# Editing a minibinder against a HIT domain-containing protein

The target, a HIT domain-containing protein from Chloroflexota: MCNDPMFTEEGSGHPQVIARLDVSKAILNRDWQFFKGSTILVFQDHMKELHHLSTEMQHRFVDDAARMAAALEKTFPDIKLNHGLFGNTEPHLHWHMILRRETDPSPRTTIWEADFPNVPQSDEDFRSLAAEIRRNL

The starting design, a 90-residue minibinder: SSPEEQAAELAELEEIFRAFLEVFGEFLEALKNGEDVTELYNALKQYFYQFAQAYDAIPEKTPAKRRVLYRMRAAYQRAMKLYKAWKRAQ

Co-folded model of the target and the binder:
Amino acid sequence: MCNDPMFTEEGSGHPQVIARLDVSKAILNRDWQFFKGSTILVFQDHMKELHHLSTEMQHRFVDDAARMAAALEKTFPDIKLNHGLFGNTEPHLHWHMILRRETDPSPRTTIWEADFPNVPQSDEDFRSLAAEIRRNL
Amino acid sequence: SSPEEQAAELAELEEIFRAFLEVFGEFLEALKNGEDVTELYNALKQYFYQFAQAYDAIPEKTPAKRRVLYRMRAAYQRAMKLYKAWKRAQ
């Protein structure tokens, strides 16, 4: 995550990048676009856990998440956001926002149990979607 | 949106659901006959995704459109359960 151009200053023009927020970068999640608009916030520093941050940085990161969540709801009506901080595979602190809808085939389970199709997206698809969301920040 | 746009949106959802039901019938027959249903199940999954994309793109979710969604989703949920059971029996 830390060395991927998409998550660095040099990668800010990447198609999946929605925006730079206060202490994080908002990025469309390539793997979860059956839940169209699903996003991750990547914390700016190499930290592993929310509770390892200073109180000030905790508040600023949560404010980023709340601002992003509001923008997603404005862009996509009738969603239910599922929020998650995991880190079992990628330890760099990041916040998942998954946009569940009425079309969810398994609405009463976690998204990890849902059998959903892969949704291929082009760079242009990502740019268009990112721009749509960005307009509501 | 206009009555014409509303009718076209509903018609698209119904068309996808009709195509899904045709494959679902083949899927059920293949299961009854003990055939490998993997390709049929994958087709059902693709029709469900096509339906979900069309539905999610509609700005106004009317009761008529929701009724098609509920039927489509219920049918797909049944297909998922049947496929899982078939896989375990292999």

Binder helices 2 and 3 face target loops bearing Phe34, Arg101 to Pro105, and Asp115 to Val119. All structures and binding effects here are computed, not measured. Each mutant is made from, and compared with, the working design, the best so far.

## Mutant 1

Problem: Label tyrosine 49 to phenylalanine plus leucine 69 to serine as a predicted gain, loss or neutral change in binding.

Solution: A large loss. Tyr49 (helix 2) ordinarily rests on target Phe34, Pro117 and Val119, and Leu69 (helix 3) on target Glu102 and Thr103. The mutant cannot be placed reliably, and neither edit can be blamed alone.

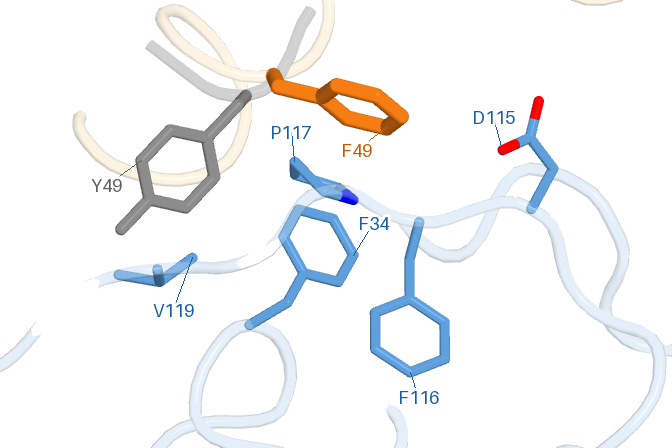
Tyrosine 49 to phenylalanine near target Phe34, Pro117 and Val119, with the old side chain gray, the new orange and target residues blue. Only one of the repeated predictions is pictured each time, with dashes for its possible hydrogen bonds; the discussion ignores those that don't recur across predictions.

## Mutant 2

Problem: Does tyrosine 55 to phenylalanine gain or lose predicted affinity?

Solution: Neither; it stays about level. On helix 2, Tyr55 hydrogen-bonds to target Glu102 and touches Thr103. Phenylalanine lacks the hydroxyl but lies against both, suggesting that the ring matters more. Tyr55 stays.

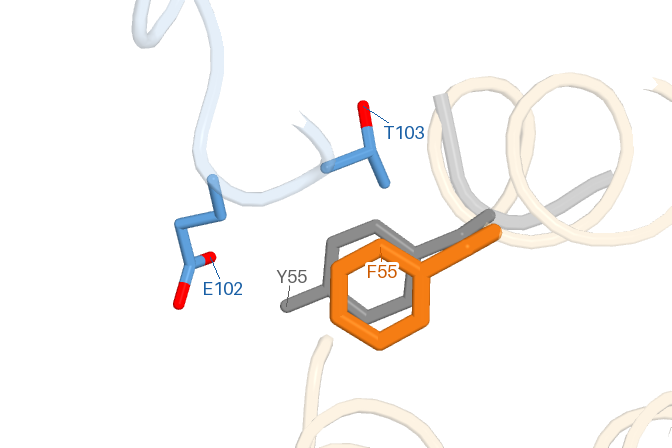
Tyrosine 55 to phenylalanine beside target Glu102 and Thr103.

## Mutant 3

Problem: Is lysine 45 to methionine harmful or helpful to the modelled complex?

Solution: Roughly neutral. Methionine keeps this helix 2 position's contact with target Pro117 but gives up a salt bridge to Asp115, which therefore seems dispensable. Lys45 stays.

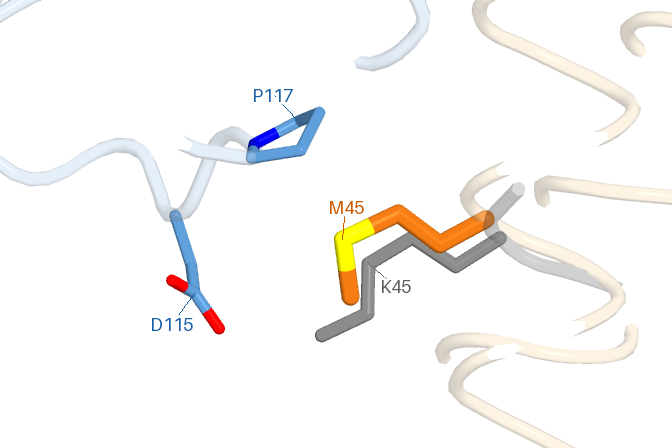
Lysine 45 to methionine beside target Asp115 and Pro117.

## Mutant 4

Problem: With tyrosine 49 to valine and aspartate 56 to asparagine, is the mutant predicted to bind more tightly than the working design?

Solution: Yes, more tightly. The smaller Val49 still reaches target Phe34, Pro117 and Val119. Asn56, also on helix 2, keeps aspartate's contact with target Arg101 and hydrogen bond to Thr103. Binder Lys45 loses its salt bridge. These contacts explain neither the gain nor which edit supplies it. Both edits enter the working design.

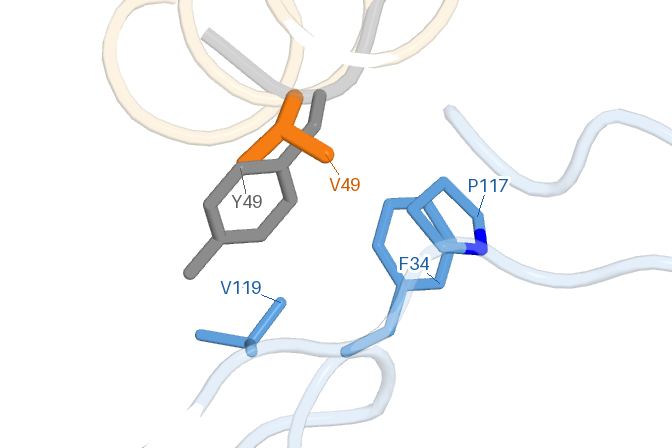
Tyrosine 49 to valine among target Phe34, Pro117 and Val119.

## Mutant 5

Problem: Is alanine 52 to valine any cause for concern about binding?

Solution: Yes, binding is predicted to worsen. Valine touches target Phe34 and Thr103 as alanine does, but binder Asn56, a turn along helix 2, loses both its contacts. The branched side chain probably holds the helix away. Ala52 stays.

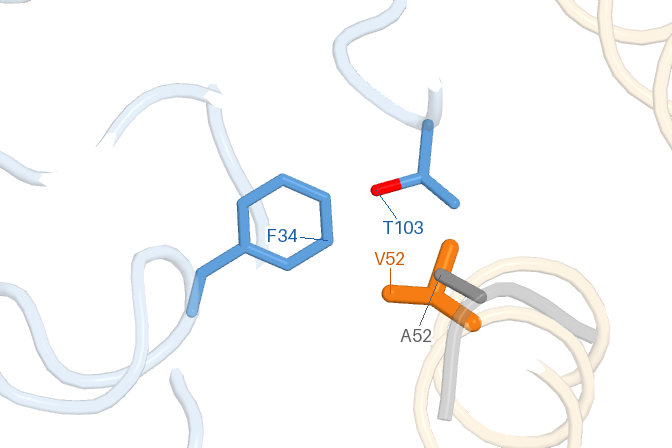
Alanine 52 to valine against target Phe34 and Thr103.

## Mutant 6

Problem: Could phenylalanine 48 to leucine with alanine 52 to phenylalanine give a tighter hold?

Solution: No, the predicted hold is far looser. No dependable binding arrangement emerges. One edit removes a helix 2 ring from target Phe34 and Pro105; the other adds bulk where even valine seems too large. Either could be responsible, and both are dropped.

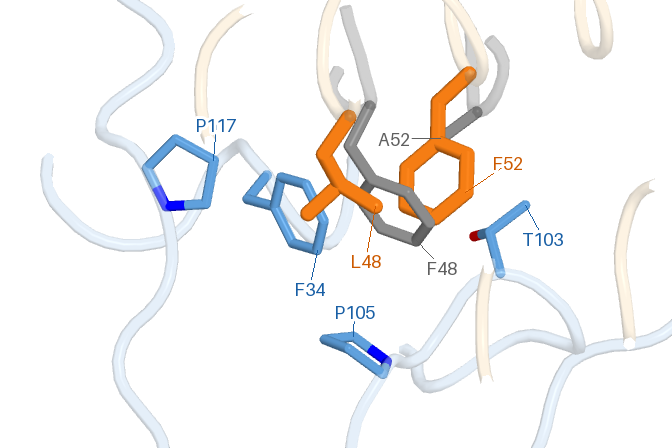
Phenylalanine 48 to leucine and alanine 52 to phenylalanine near target Phe34, Thr103 and Pro105.

## Mutant 7

Problem: Classify asparagine 56 to serine as gain, loss or neutral for predicted binding.

Solution: A large loss. Serine, probably too short, keeps neither the contact with target Arg101 nor the hydrogen bond to Thr103. A new bond from binder Tyr70 to target Glu102 does not compensate. Asn56 stays.

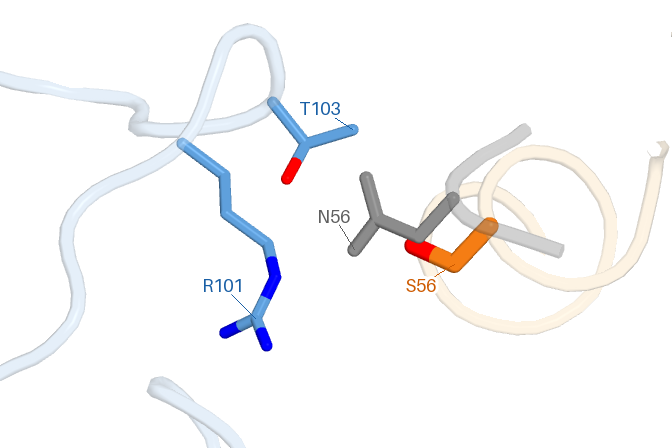
Asparagine 56 to serine near target Arg101 and Thr103.

## Mutant 8

Problem: Tell me whether tyrosine 55 to arginine gains or loses computed affinity.

Solution: It loses affinity. Arginine leaves target Glu102 and Thr103 for a salt bridge with Asp104 and a hydrogen bond to the Phe34 backbone. The binder shifts, and its Ala52 and Asn56 lose Thr103, apparently costing more than the new bonds repay. Tyr55 stays.

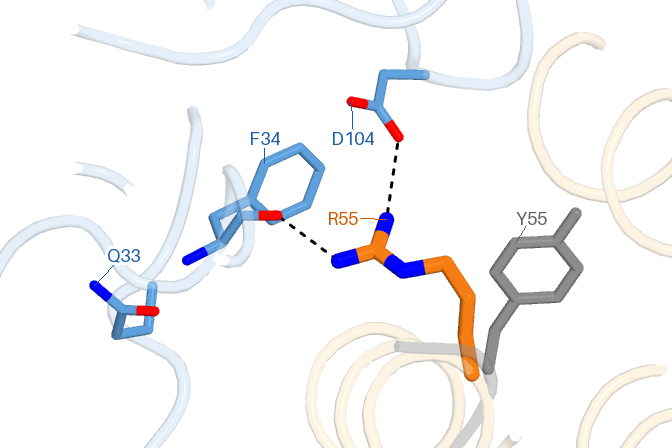
Tyrosine 55 to arginine near target Phe34 and Asp104, with the old binder laid onto the new pose.

## Mutant 9

Problem: Is leucine 69 to alanine expected to harm or help the complex?

Solution: It is very harmful. Leucine covers target Glu102 and Thr103, whereas alanine makes no lasting contact. Even polar residues offer carbon surfaces, and a methyl group seems too short to reach these. Leu69 stays.

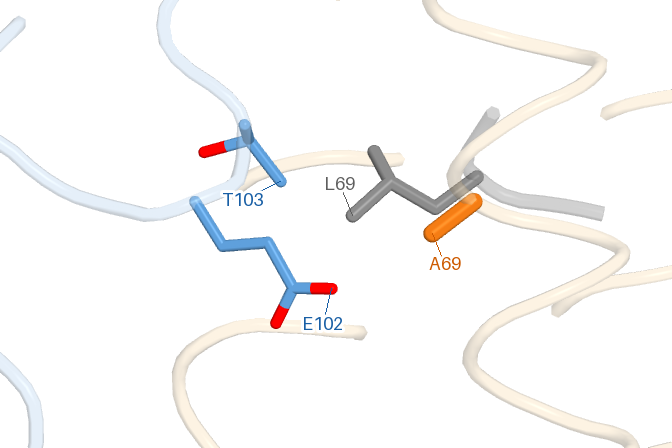
Leucine 69 to alanine near target Glu102 and Thr103.

## Mutant 10

Problem: Does lysine 45 to phenylalanine bind more tightly in the model than the working design?

Solution: No, less tightly. Lysine only grazes target Asp115 and Pro117. The ring reaches Phe34, Pro117 and Val119, but binder Val49 loses Pro117 and Ala52 loses Phe34, so it seems to displace useful neighbors. Lys45 stays.

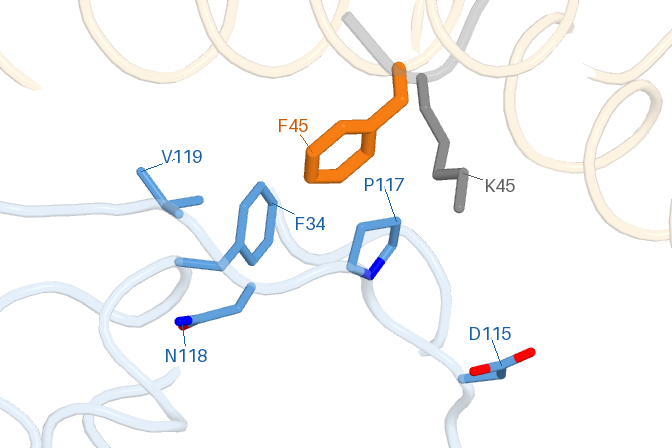
Lysine 45 to phenylalanine near target Phe34, Asp115, Pro117 and Val119.

## Mutant 11

Problem: Should we worry about glutamine 53 to leucine?

Solution: No, predicted binding hardly changes. Both side chains merely brush target Val119 from helix 2, so a greasier one probably has little to bury. Gln53 stays.

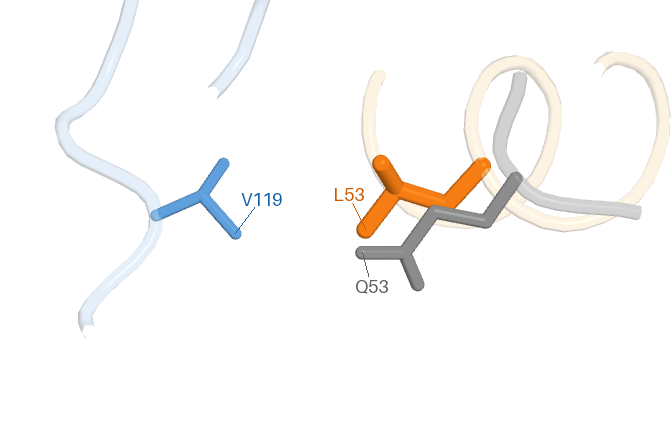
Glutamine 53 to leucine near target Val119.

## Mutant 12

Problem: Could arginine 73 to tyrosine tighten the binder's hold?

Solution: No, a much looser hold is predicted. From helix 3, Arg73 hydrogen-bonds to the target's Glu102 backbone and lies along Pro105. The mutant finds no convincing placement; a rigid ring presumably cannot copy arginine's flexible reach. Arg73 stays.

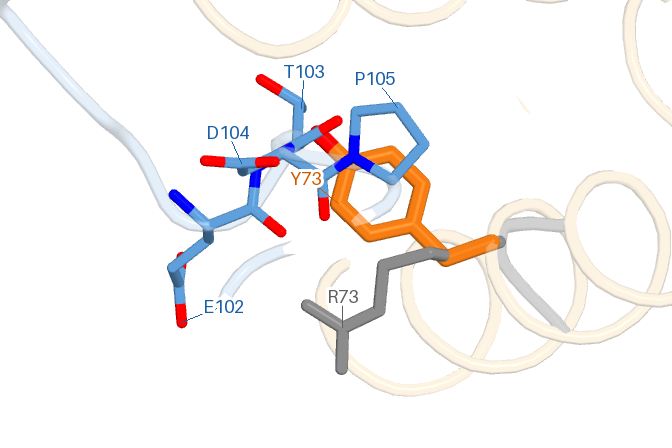
Arginine 73 to tyrosine near target Glu102 and Pro105, with the mutant laid onto the earlier design's pose.

## Mutant 13

Problem: Label leucine 69 to phenylalanine as a predicted gain, loss or neutral edit.

Solution: A large loss. The ring still touches target Glu102 and Thr103, but binder Tyr55 loses its hydrogen bond to Glu102, and Arg66 its packing there. With alanine also faring badly, this spot appears sized for leucine, which stays.

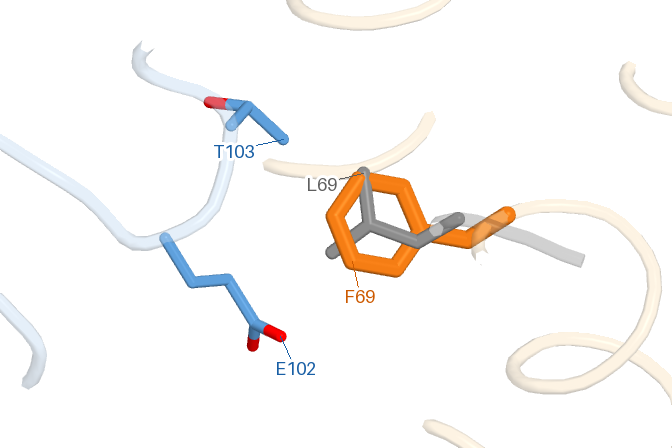
Leucine 69 to phenylalanine against target Glu102 and Thr103.

## Mutant 14

Problem: Does phenylalanine 48 to tyrosine gain or lose modelled affinity?

Solution: It gains affinity. The ring remains against target Phe34 and Pro105, while the added hydroxyl hydrogen-bonds to the Thr103 backbone. A new bond with packing preserved likely explains the gain. Tyr48 joins the working design.

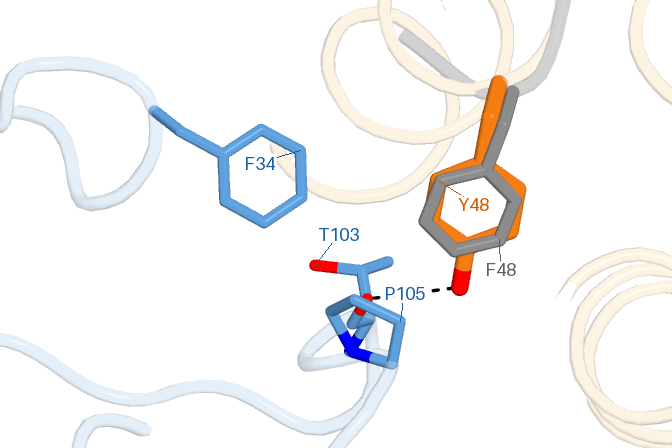
Phenylalanine 48 to tyrosine among target Phe34, Thr103 and Pro105.

## Mutant 15

Problem: In the present working design, is lysine 45 to methionine predicted to harm or help?

Solution: It helps. Both residues touch target Pro117, but lysine now has no salt bridge to forfeit, so uncharged methionine may suit the proline better. A distant bridge also appears, from binder loop residue Lys61 to target Asp78, leaving the cause uncertain. An edit that was neutral earlier is now kept.

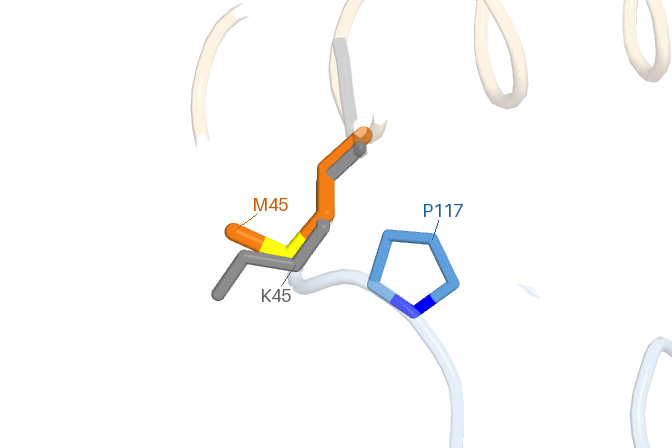
Lysine 45 to methionine beside target Pro117.

## Mutant 16

Problem: With tyrosine 48 to phenylalanine and lysine 84 to alanine, is tighter binding expected?

Solution: No, weaker binding. Position 48 loses its hydrogen bond to the target's Thr103 backbone. On helix 3, position 84 loses a salt bridge to target Asp115, and binder Met80 also leaves that residue. Mutant 14 suggests the hydroxyl matters, but the lysine's share is unknown. Neither edit is kept.

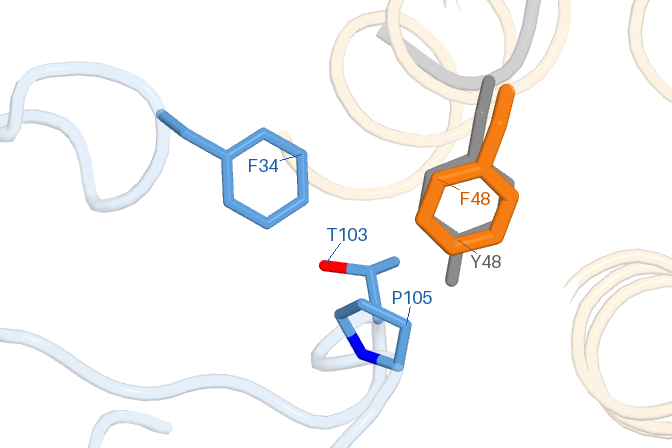
Tyrosine 48 to phenylalanine among target Phe34, Thr103 and Pro105.

## What this target wants

The best design is mutant 15: SSPEEQAAELAELEEIFRAFLEVFGEFLEALKNGEDVTELYNALMQYYVQFAQAYNAIPEKTPAKRRVLYRMRAAYQRAMKLYKAWKRAQ

It carries Met45, Tyr48, Val49 and Asn56, and is predicted to bind far better than the start.

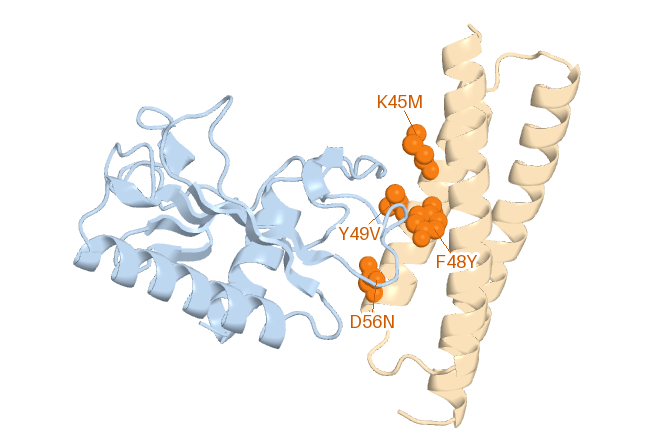
The final complex, with the target pale blue, the binder pale orange and changed side chains as orange spheres.

Around target Phe34, Pro105, Pro117 and Val119, the predictions favor closely fitted binder side chains: flexible methionine at 45, tyrosine at 48 with its backbone hydrogen bond, compact valine at 49 and small alanine at 52.

Along target Arg101 to Pro105, they favor an aromatic ring at binder position 55, a polar side chain with asparagine's reach at 56, leucine at 69 and arginine at 73. Binder Lys61, Arg66, Tyr76, Gln77, Met80 and Lys84 also contact the target, though none is tested alone.

The predictions argue against a ring at 45 or 73, extra bulk at 52, shortening 56, resizing 69, and a new salt bridge from 55 that pulls the binder out of position.